The starting design was a 125-residue nanobody set against a largely helical, lysine-rich face of a DUF2786 domain-containing protein from Morganella.

Target sequence: MDDREKVVEKVRKLMSLAENAGNENEAANAFSKARIFMKKYHLELSDIYSAEPSPPPPLPAEKHHRAR

Starting nanobody: EVQLVESGGGLVQPGGSLRLSCAASRFTFSNYFMYWVRQAPGKGLEWVSEINDDGTTTKYPDSVKGRFTISRDNAKNTLYLQMNSLRPEDTAVYYCAAESPFGDPPTGPEDLEYRGQGTLVTVSS

Structure prediction before any mutation:
Amino acid sequence: MDDREKVVEKVRKLMSLAENAGNENEAANAFSKARIFMKKYHLELSDIYSAEPSPPPPLPAEKHHRAR
Amino acid sequence: EVQLVESGGGLVQPGGSLRLSCAASRFTFSNYFMYWVRQAPGKGLEWVSEINDDGTTTKYPDSVKGRFTISRDNAKNTLYLQMNSLRPEDTAVYYCAAESPFGDPPTGPEDLEYRGQGTLVTVSS
């Protein structure tokens, strides 16, 4: 299974946990992990909130730019 | 401490069906992605099925797709595997396993953090 697709689902879960957390520390912990995953796996908010996850973007932040 | 207990294994004829259960306790079951993995005699661990935290996404390898169905009941903290059209090559110990929403995805079935003791399924004439 594609790790990126799994991480999109995890980020959605972490966002939900943050919204429904019983205290501010739990909310901050869940939100912080969601942001870490988004950076690590190159996810945008549109990837999280769309009806289906996008394919991984080309790696534009790398020196090789748009591998085809 | 996470606790997973599988049940429902047994001896069945080819073409038969079994339903496995996994009772989960000591963690918030509804936050975890869940898996069935199996180990056939003399072989390594193999993915059998995956289900996300609320049960809306399921995945299967081609070897079981169409024959096996993973499901969960978050109110009862229970994971299920319905196995139909069983074949001798499905003979294995079946394990329930859990993946935390805070951890990176596992790279292989050996990397799953939490796994039960397993239940034996034998498919033989």

All structures and binding outcomes here were predicted by computer, not measured. Residues are numbered sequentially along each chain, without an antibody numbering scheme.

In CDR1, Ser30 and Asn31 hydrogen-bonded to target Lys13, and Phe33 lay against target Glu9 and Lys10. Binder Glu50, Asp53, Glu99 and Asp104 formed salt bridges with target Lys6, Lys13, Lys10 and Lys40, respectively. CDR3 added nonpolar contact through Phe102 and Pro105.

## Design 1: position 104

The first mutation put phenylalanine in place of Asp104, which paired with target Lys40 and hydrogen-bonded to target Tyr41. The variant showed far poorer predicted binding than the start and was dropped. It could not be placed reliably on the target, probably because a phenyl ring can supply neither polar interaction.

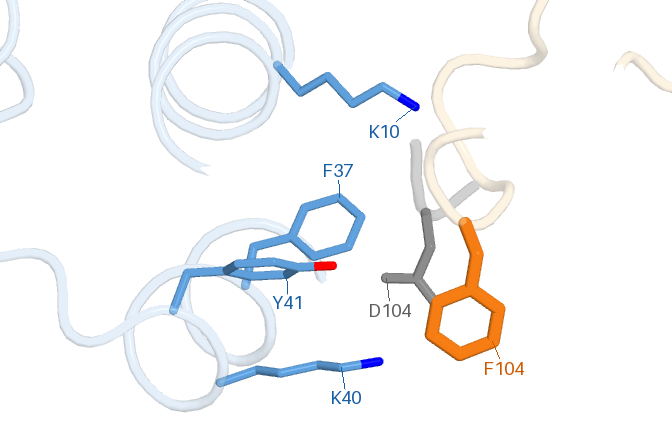
Phenylalanine (orange) in place of Asp104 (gray), overlaid on the earlier pose, with target Lys10, Phe37, Lys40 and Tyr41 (blue). These views use one predicted model apiece and draw its polar contacts as dashes; only those that persist from model to model count as bonds in the text.

## Design 2: position 101

Aspartate went in place of Pro101, a CDR3 residue that only grazed target Lys10, Lys13, Leu14 and Phe37. This binder was predicted to underperform the start by a wide margin and was set aside. No dependable complex emerged. Such light contacts hardly explain the loss, so proline's rigidity may have been shaping the loop.

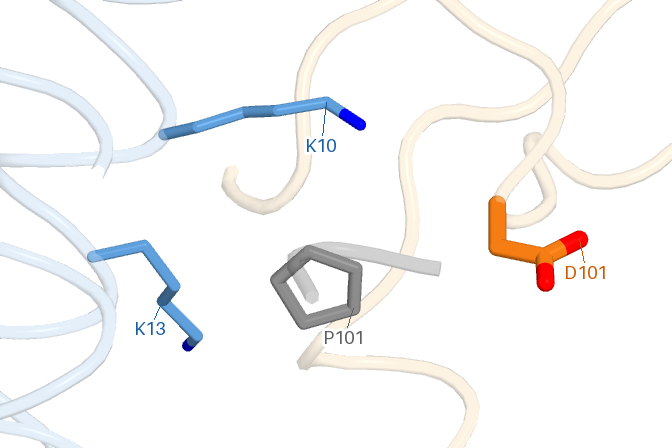
Aspartate in place of Pro101, overlaid on the earlier pose, with target Lys10 and Lys13.

## Design 3: position 53

In CDR2, serine went in place of Asp53, which rested against target Lys13 in a salt bridge. The target was predicted to find this a tighter partner, and it became the best design so far. Ser53 hydrogen-bonded to target Glu9. Binder Asn52 also packed against Glu9, while binder Phe33 and Glu99 gained contacts with target Lys6. Removing a negative charge near Glu9 probably outweighed the lost salt bridge.

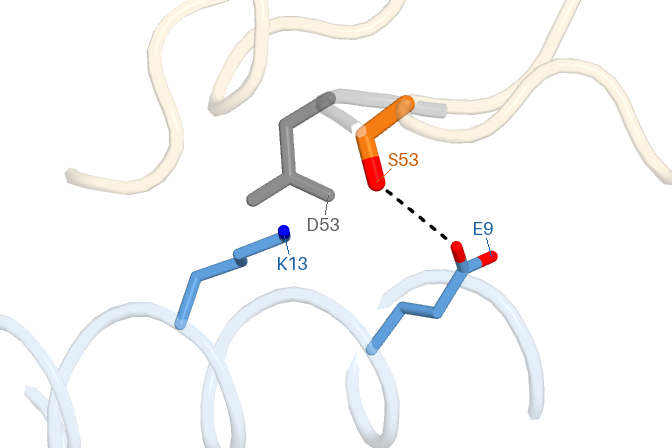
Serine in place of Asp53, with target Glu9 and Lys13.

## Design 4: positions 31 and 106

This design combined glutamate in place of Asn31, which leaned on target Lys13, with aspartate in place of Pro106, which brushed target Lys6. In the prediction it fell far below the best design so far, and neither mutation was kept. It had no trustworthy pose. Added charge or a loosened CDR3 could have been responsible, but the two mutations were not tested separately.

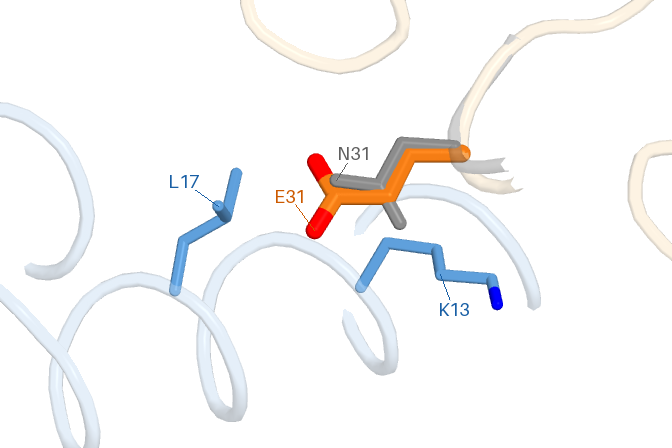
Glutamate in place of Asn31, overlaid on the earlier pose, with target Lys13 and Leu17.

## Design 5: position 103

Serine went in place of Gly103, whose backbone hydrogen-bonded to target Lys10. The computed effect on binding was favorable, and Ser103 was carried forward with Ser53. The backbone bond persisted, binder Phe33 regained contact with target Lys10, and binder Asp104 recovered its bond to target Tyr41. Serine added no contact itself, so it may have helped by making CDR3 less flexible.

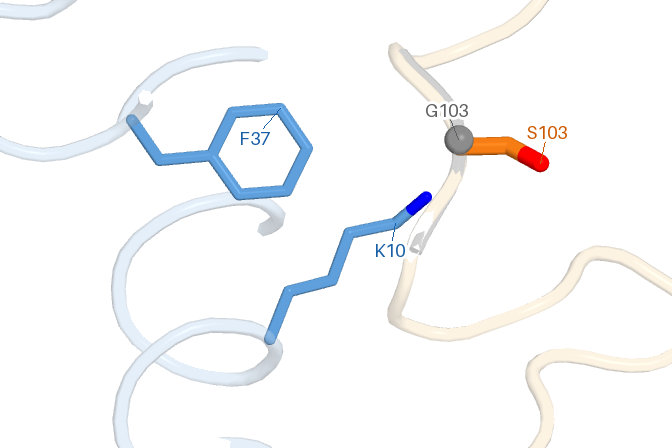
Serine in place of Gly103, with target Lys10 and Phe37.

## Design 6: position 102

Arginine went in place of Phe102, whose ring sat among target Leu14, Leu17, Ala30 and Lys33. The variant showed poorer predicted binding than the best design so far and was discarded. Of those partners, arginine kept only Leu14. A positive side chain probably suited this greasy, lysine-edged patch poorly.

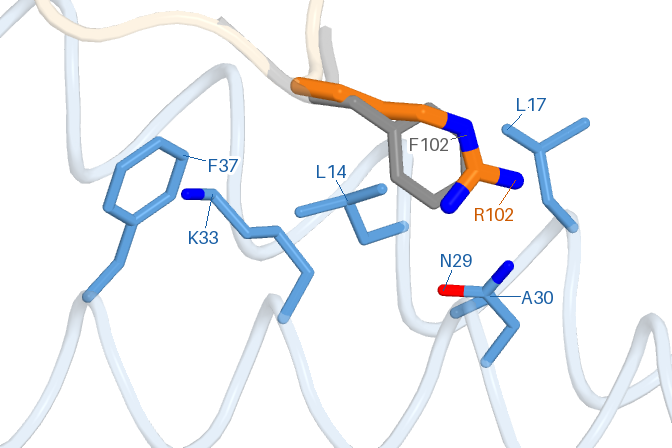
Arginine in place of Phe102, with target Leu14, Leu17, Ala30 and Lys33.

## Design 7: position 33

In CDR1, tyrosine went in place of Phe33, which by then touched target Met1, Lys6, Glu9 and Lys10. This binder was predicted to underperform the best design so far, so phenylalanine stayed. Tyrosine hydrogen-bonded to Glu9 but lost Met1 and Lys10, and binder Asn52 no longer packed against Glu9. Accommodating the hydroxyl apparently cost more than its bond returned.

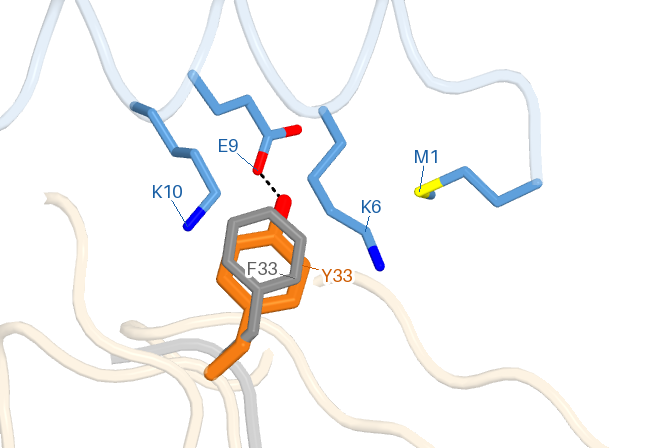
Tyrosine in place of Phe33, with target Met1, Lys6, Glu9 and Lys10.

## Design 8: positions 103 and 104

Tyrosine in place of Ser103 came with isoleucine in place of Asp104. The serine's backbone had bonded to target Lys10, and the aspartate to target Lys40 and Tyr41. The target was expected to find this a far looser partner, and both mutations were dropped. No reliable pose was found. Losing the carboxylate may have been enough, as in design 1, though bulk at 103 could have contributed.

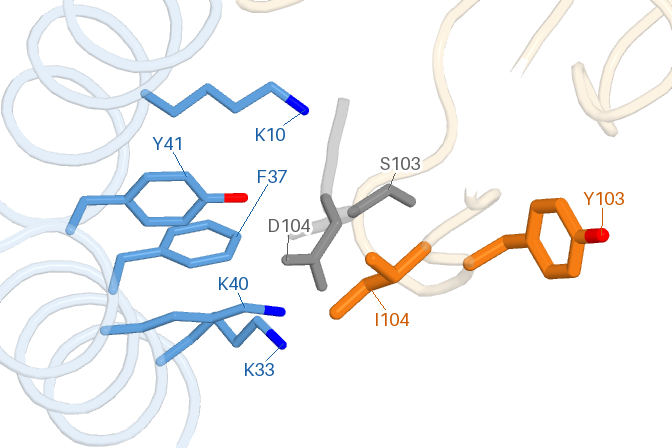
Tyrosine in place of Ser103 and isoleucine in place of Asp104, overlaid on the earlier pose, with target Lys10, Lys40 and Tyr41.

## Design 9: position 57

Leucine went in place of Thr57, a CDR2 residue lying against target Met1. In the prediction it performed about like the best design so far and was not adopted. Leucine touched the same methionine, suggesting that extra nonpolar bulk had little to gain at the target's chain end.

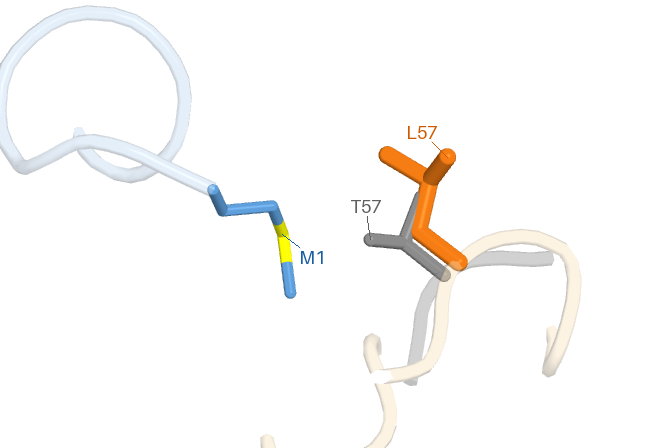
Leucine in place of Thr57, with target Met1.

## Design 10: position 35

Phenylalanine went in place of Tyr35, which hydrogen-bonded from CDR1 to target Lys6. The computed effect on binding was negligible, and tyrosine stayed. Without the hydroxyl, the ring scarcely reached Lys6. The bond was perhaps dispensable because acidic binder residues also served that lysine.

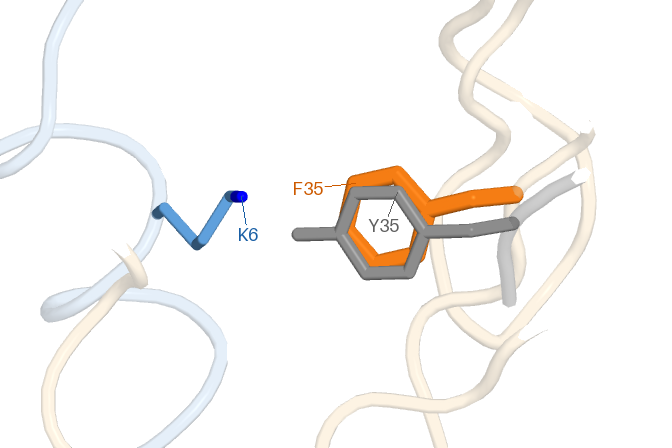
Phenylalanine in place of Tyr35, with target Lys6.

## Design 11: position 102

Leucine went in place of Phe102, the ring covering target Leu14, Leu17, Ala30 and Lys33. The variant showed far poorer predicted binding and was not kept. Leucine engaged only Lys33, through packing and a backbone hydrogen bond. Hydrophobicity alone seemed insufficient without the reach and flat face of a ring.

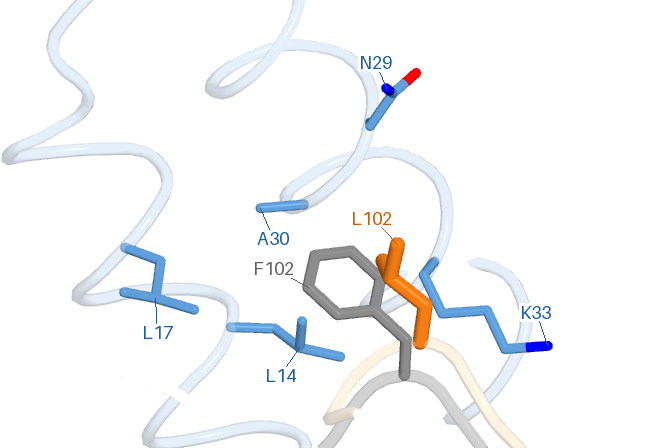
Leucine in place of Phe102, with target Leu14, Leu17, Ala30 and Lys33.

## Design 12: positions 31 and 53

Methionine in place of Asn31 was paired with threonine in place of Ser53. The asparagine had touched target Lys13, and the serine had hydrogen-bonded to target Glu9. This binder was predicted to outbind the best design so far and replaced it.

Met31 lay across target Lys13 and Leu17. Thr53 kept the hydrogen bonding and added packing against target Glu9 and Lys13, while binder Phe102 regained a backbone bond to target Lys33. Both new side chains plausibly covered more of the helix's nonpolar surface, but neither could be credited alone.

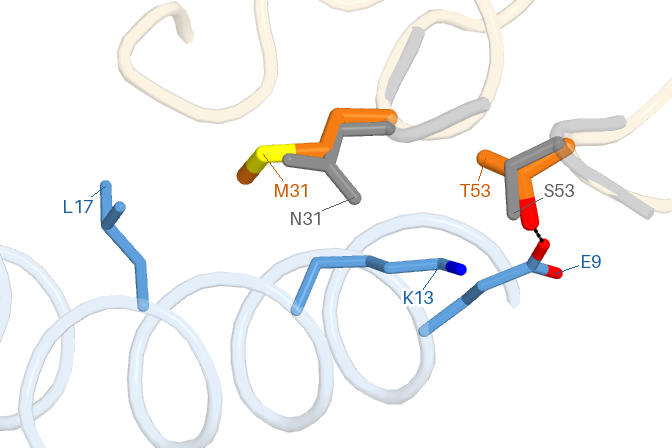
Methionine in place of Asn31 and threonine in place of Ser53, with target Glu9, Lys13 and Leu17.

## Design 13: position 33

On this new background, tyrosine again went in place of Phe33, which still contacted target Met1, Lys6, Glu9 and Lys10. The target was predicted to find it a much looser partner, and it was dropped. Tyrosine again traded Met1 and Lys10 for a bond to Glu9. Binder Lys59 gained a salt bridge to target Asp2, but binder Ser30 and Asn52 lost their bonds to target Lys13 and Glu9, respectively. The hydroxyl may have competed for Glu9 and unsettled its neighbors.

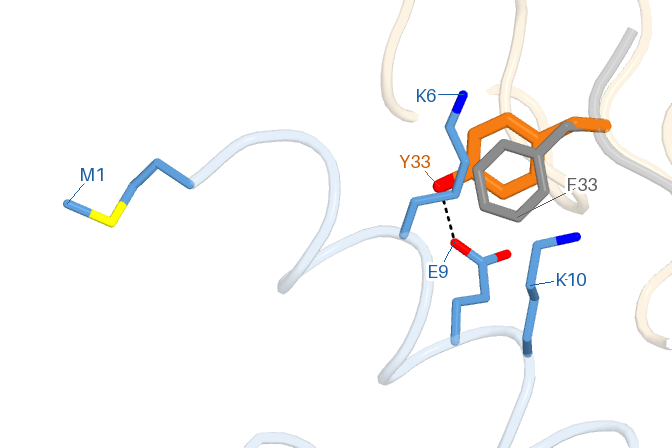
Tyrosine in place of Phe33, with target Met1, Lys6, Glu9 and Lys10.

## Design 14: position 102

Tyrosine went in place of Phe102, which contacted target Leu14, Leu17, Ala30 and Lys33. As modelled, it performed much like the best design so far, and phenylalanine was retained. Tyrosine kept the backbone bond to Lys33 and every partner except Leu17, suggesting that the aromatic ring was what mattered.

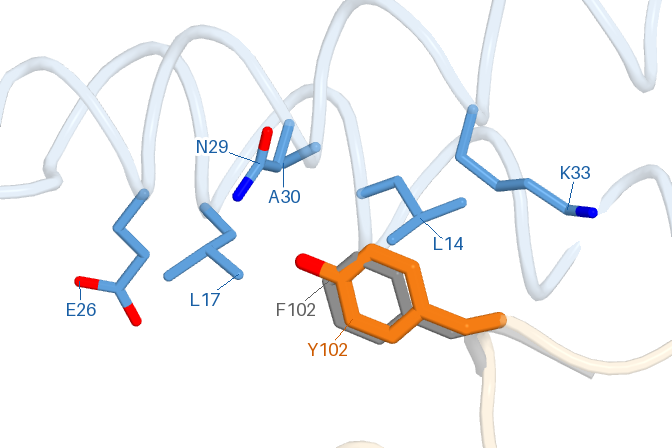
Tyrosine in place of Phe102, with target Leu14, Leu17, Ala30 and Lys33.

## Design 15: position 102

Alanine went in place of Phe102, over the same patch from target Leu14 to Lys33. The computed effect on binding was unfavorable, so the ring stayed. Alanine reached only Lys33, presumably leaving the nonpolar surface uncovered. The contacts did not explain why leucine, tested on an earlier background, had cost more.

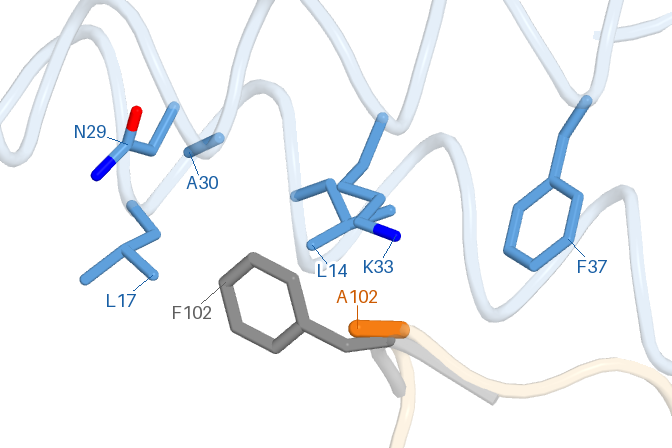
Alanine in place of Phe102, with target Leu14, Leu17, Ala30 and Lys33.

## Design 16: position 101

Aspartate again went in place of Pro101, which now rested on target Leu14. The variant showed far poorer predicted binding and was discarded. Once more it had no credible placement. Aspartate probably both relaxed the loop and brought a charge up against a nonpolar side chain.

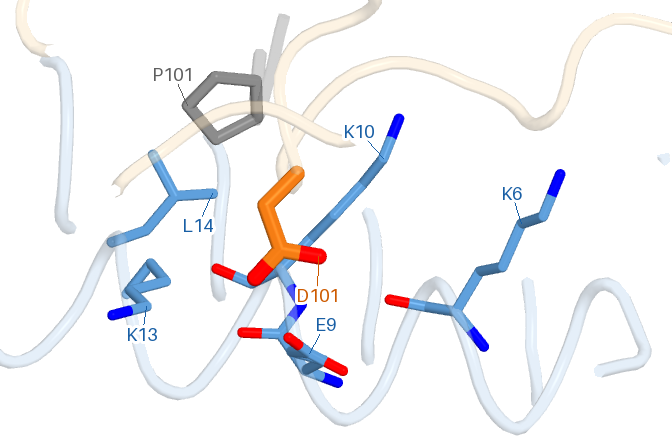
Aspartate in place of Pro101, overlaid on the earlier pose, with target Lys10, Lys13 and Leu14.

## Design 17: position 57

Valine went in place of Thr57, still beside target Met1. This binder was predicted to roughly match the best design so far and was not carried forward. Valine, similar in shape, kept the contact, so threonine's hydroxyl appeared unimportant.

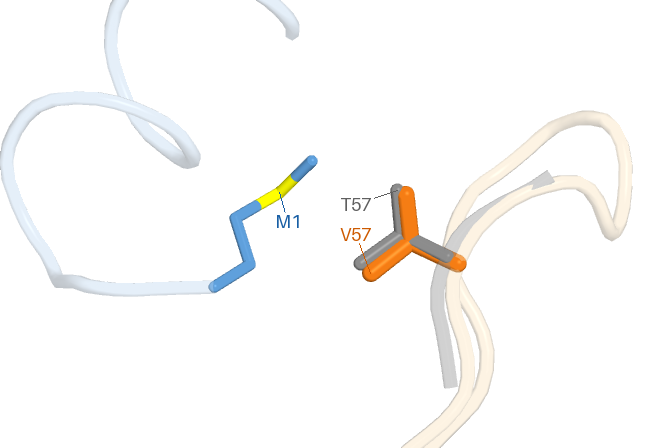
Valine in place of Thr57, with target Met1.

## Design 18: positions 31 and 53

Leucine in place of Met31 came with serine in place of Thr53. The methionine had covered target Lys13 and Leu17, while the threonine had bonded to target Glu9 and pressed against it and Lys13. The target was expected to find this a looser partner, and neither mutation was kept.

Leucine preserved methionine's contacts, but serine only skimmed threonine's partners, and binder Ser30 lost its backbone bond to target Lys13. That pointed toward position 53, although serine had bonded to Glu9 in earlier designs, so leucine may have shared the blame.

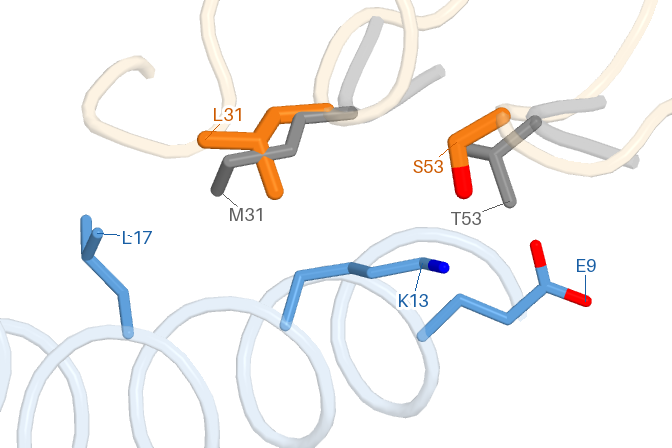
Leucine in place of Met31 and serine in place of Thr53, with target Glu9, Lys13 and Leu17.

## Design 19: position 105

Glycine went in place of Pro105, which nestled against target Asp3, Lys6 and Val7. In the prediction it underperformed the best design so far, and proline stayed. Glycine merely grazed target Lys10, and binder Ser100 lost its backbone bond to that lysine. New contacts, including a salt bridge from binder Asp104 to target Lys33, suggested that CDR3 had shifted without making up for the missing ring.

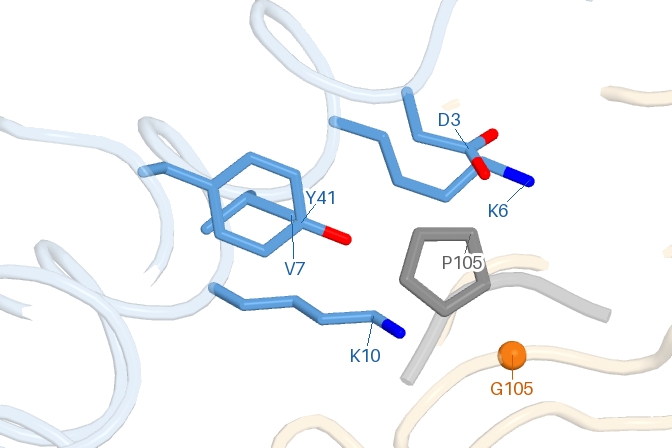
Glycine in place of Pro105, with target Asp3, Lys6, Val7 and Lys10.

## The resulting nanobody

The best overall was design 12, with methionine in place of Asn31, threonine in place of Asp53 and serine in place of Gly103. It was predicted to bind far better than the start, with moderate confidence in the modelled interface.

Final sequence: EVQLVESGGGLVQPGGSLRLSCAASRFTFSMYFMYWVRQAPGKGLEWVSEINTDGTTTKYPDSVKGRFTISRDNAKNTLYLQMNSLRPEDTAVYYCAAESPFSDPPTGPEDLEYRGQGTLVTVSS

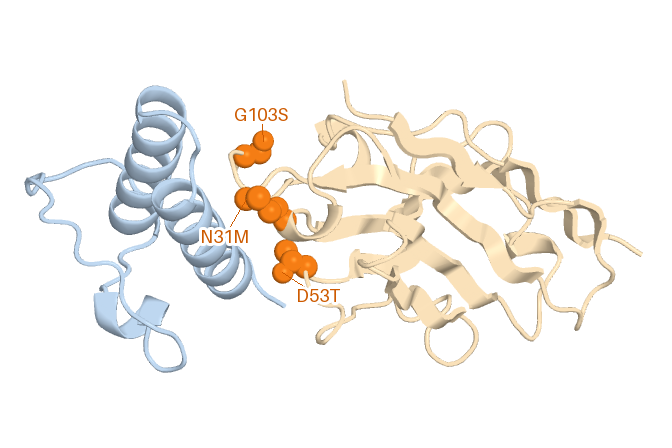
The whole final complex, with the target pale blue, the binder pale orange and side chains that differ from the start as orange spheres.

## What this target wanted

In the binder's CDR3, the predictions favored an aromatic ring at 102 over target Leu14 and Ala30, aspartate at 104 facing target Lys40 and Tyr41, prolines at 101 and 105, and serine at 103. In the other loops, they favored phenylalanine at 33 and a small, neutral hydroxyl side chain at 53 beside target Glu9, with Thr53 and Met31 the best pairing tried. Binder positions 35 and 57 tolerated the modest changes tested.

The predictions argued against nonaromatic residues at 102, tyrosine at 33, a hydrophobic residue at 104 and replacing either proline. Despite the target's many lysines, they did not reward negative charge in general: every design that added an acid fared far worse, and removing the one near target Glu9 helped.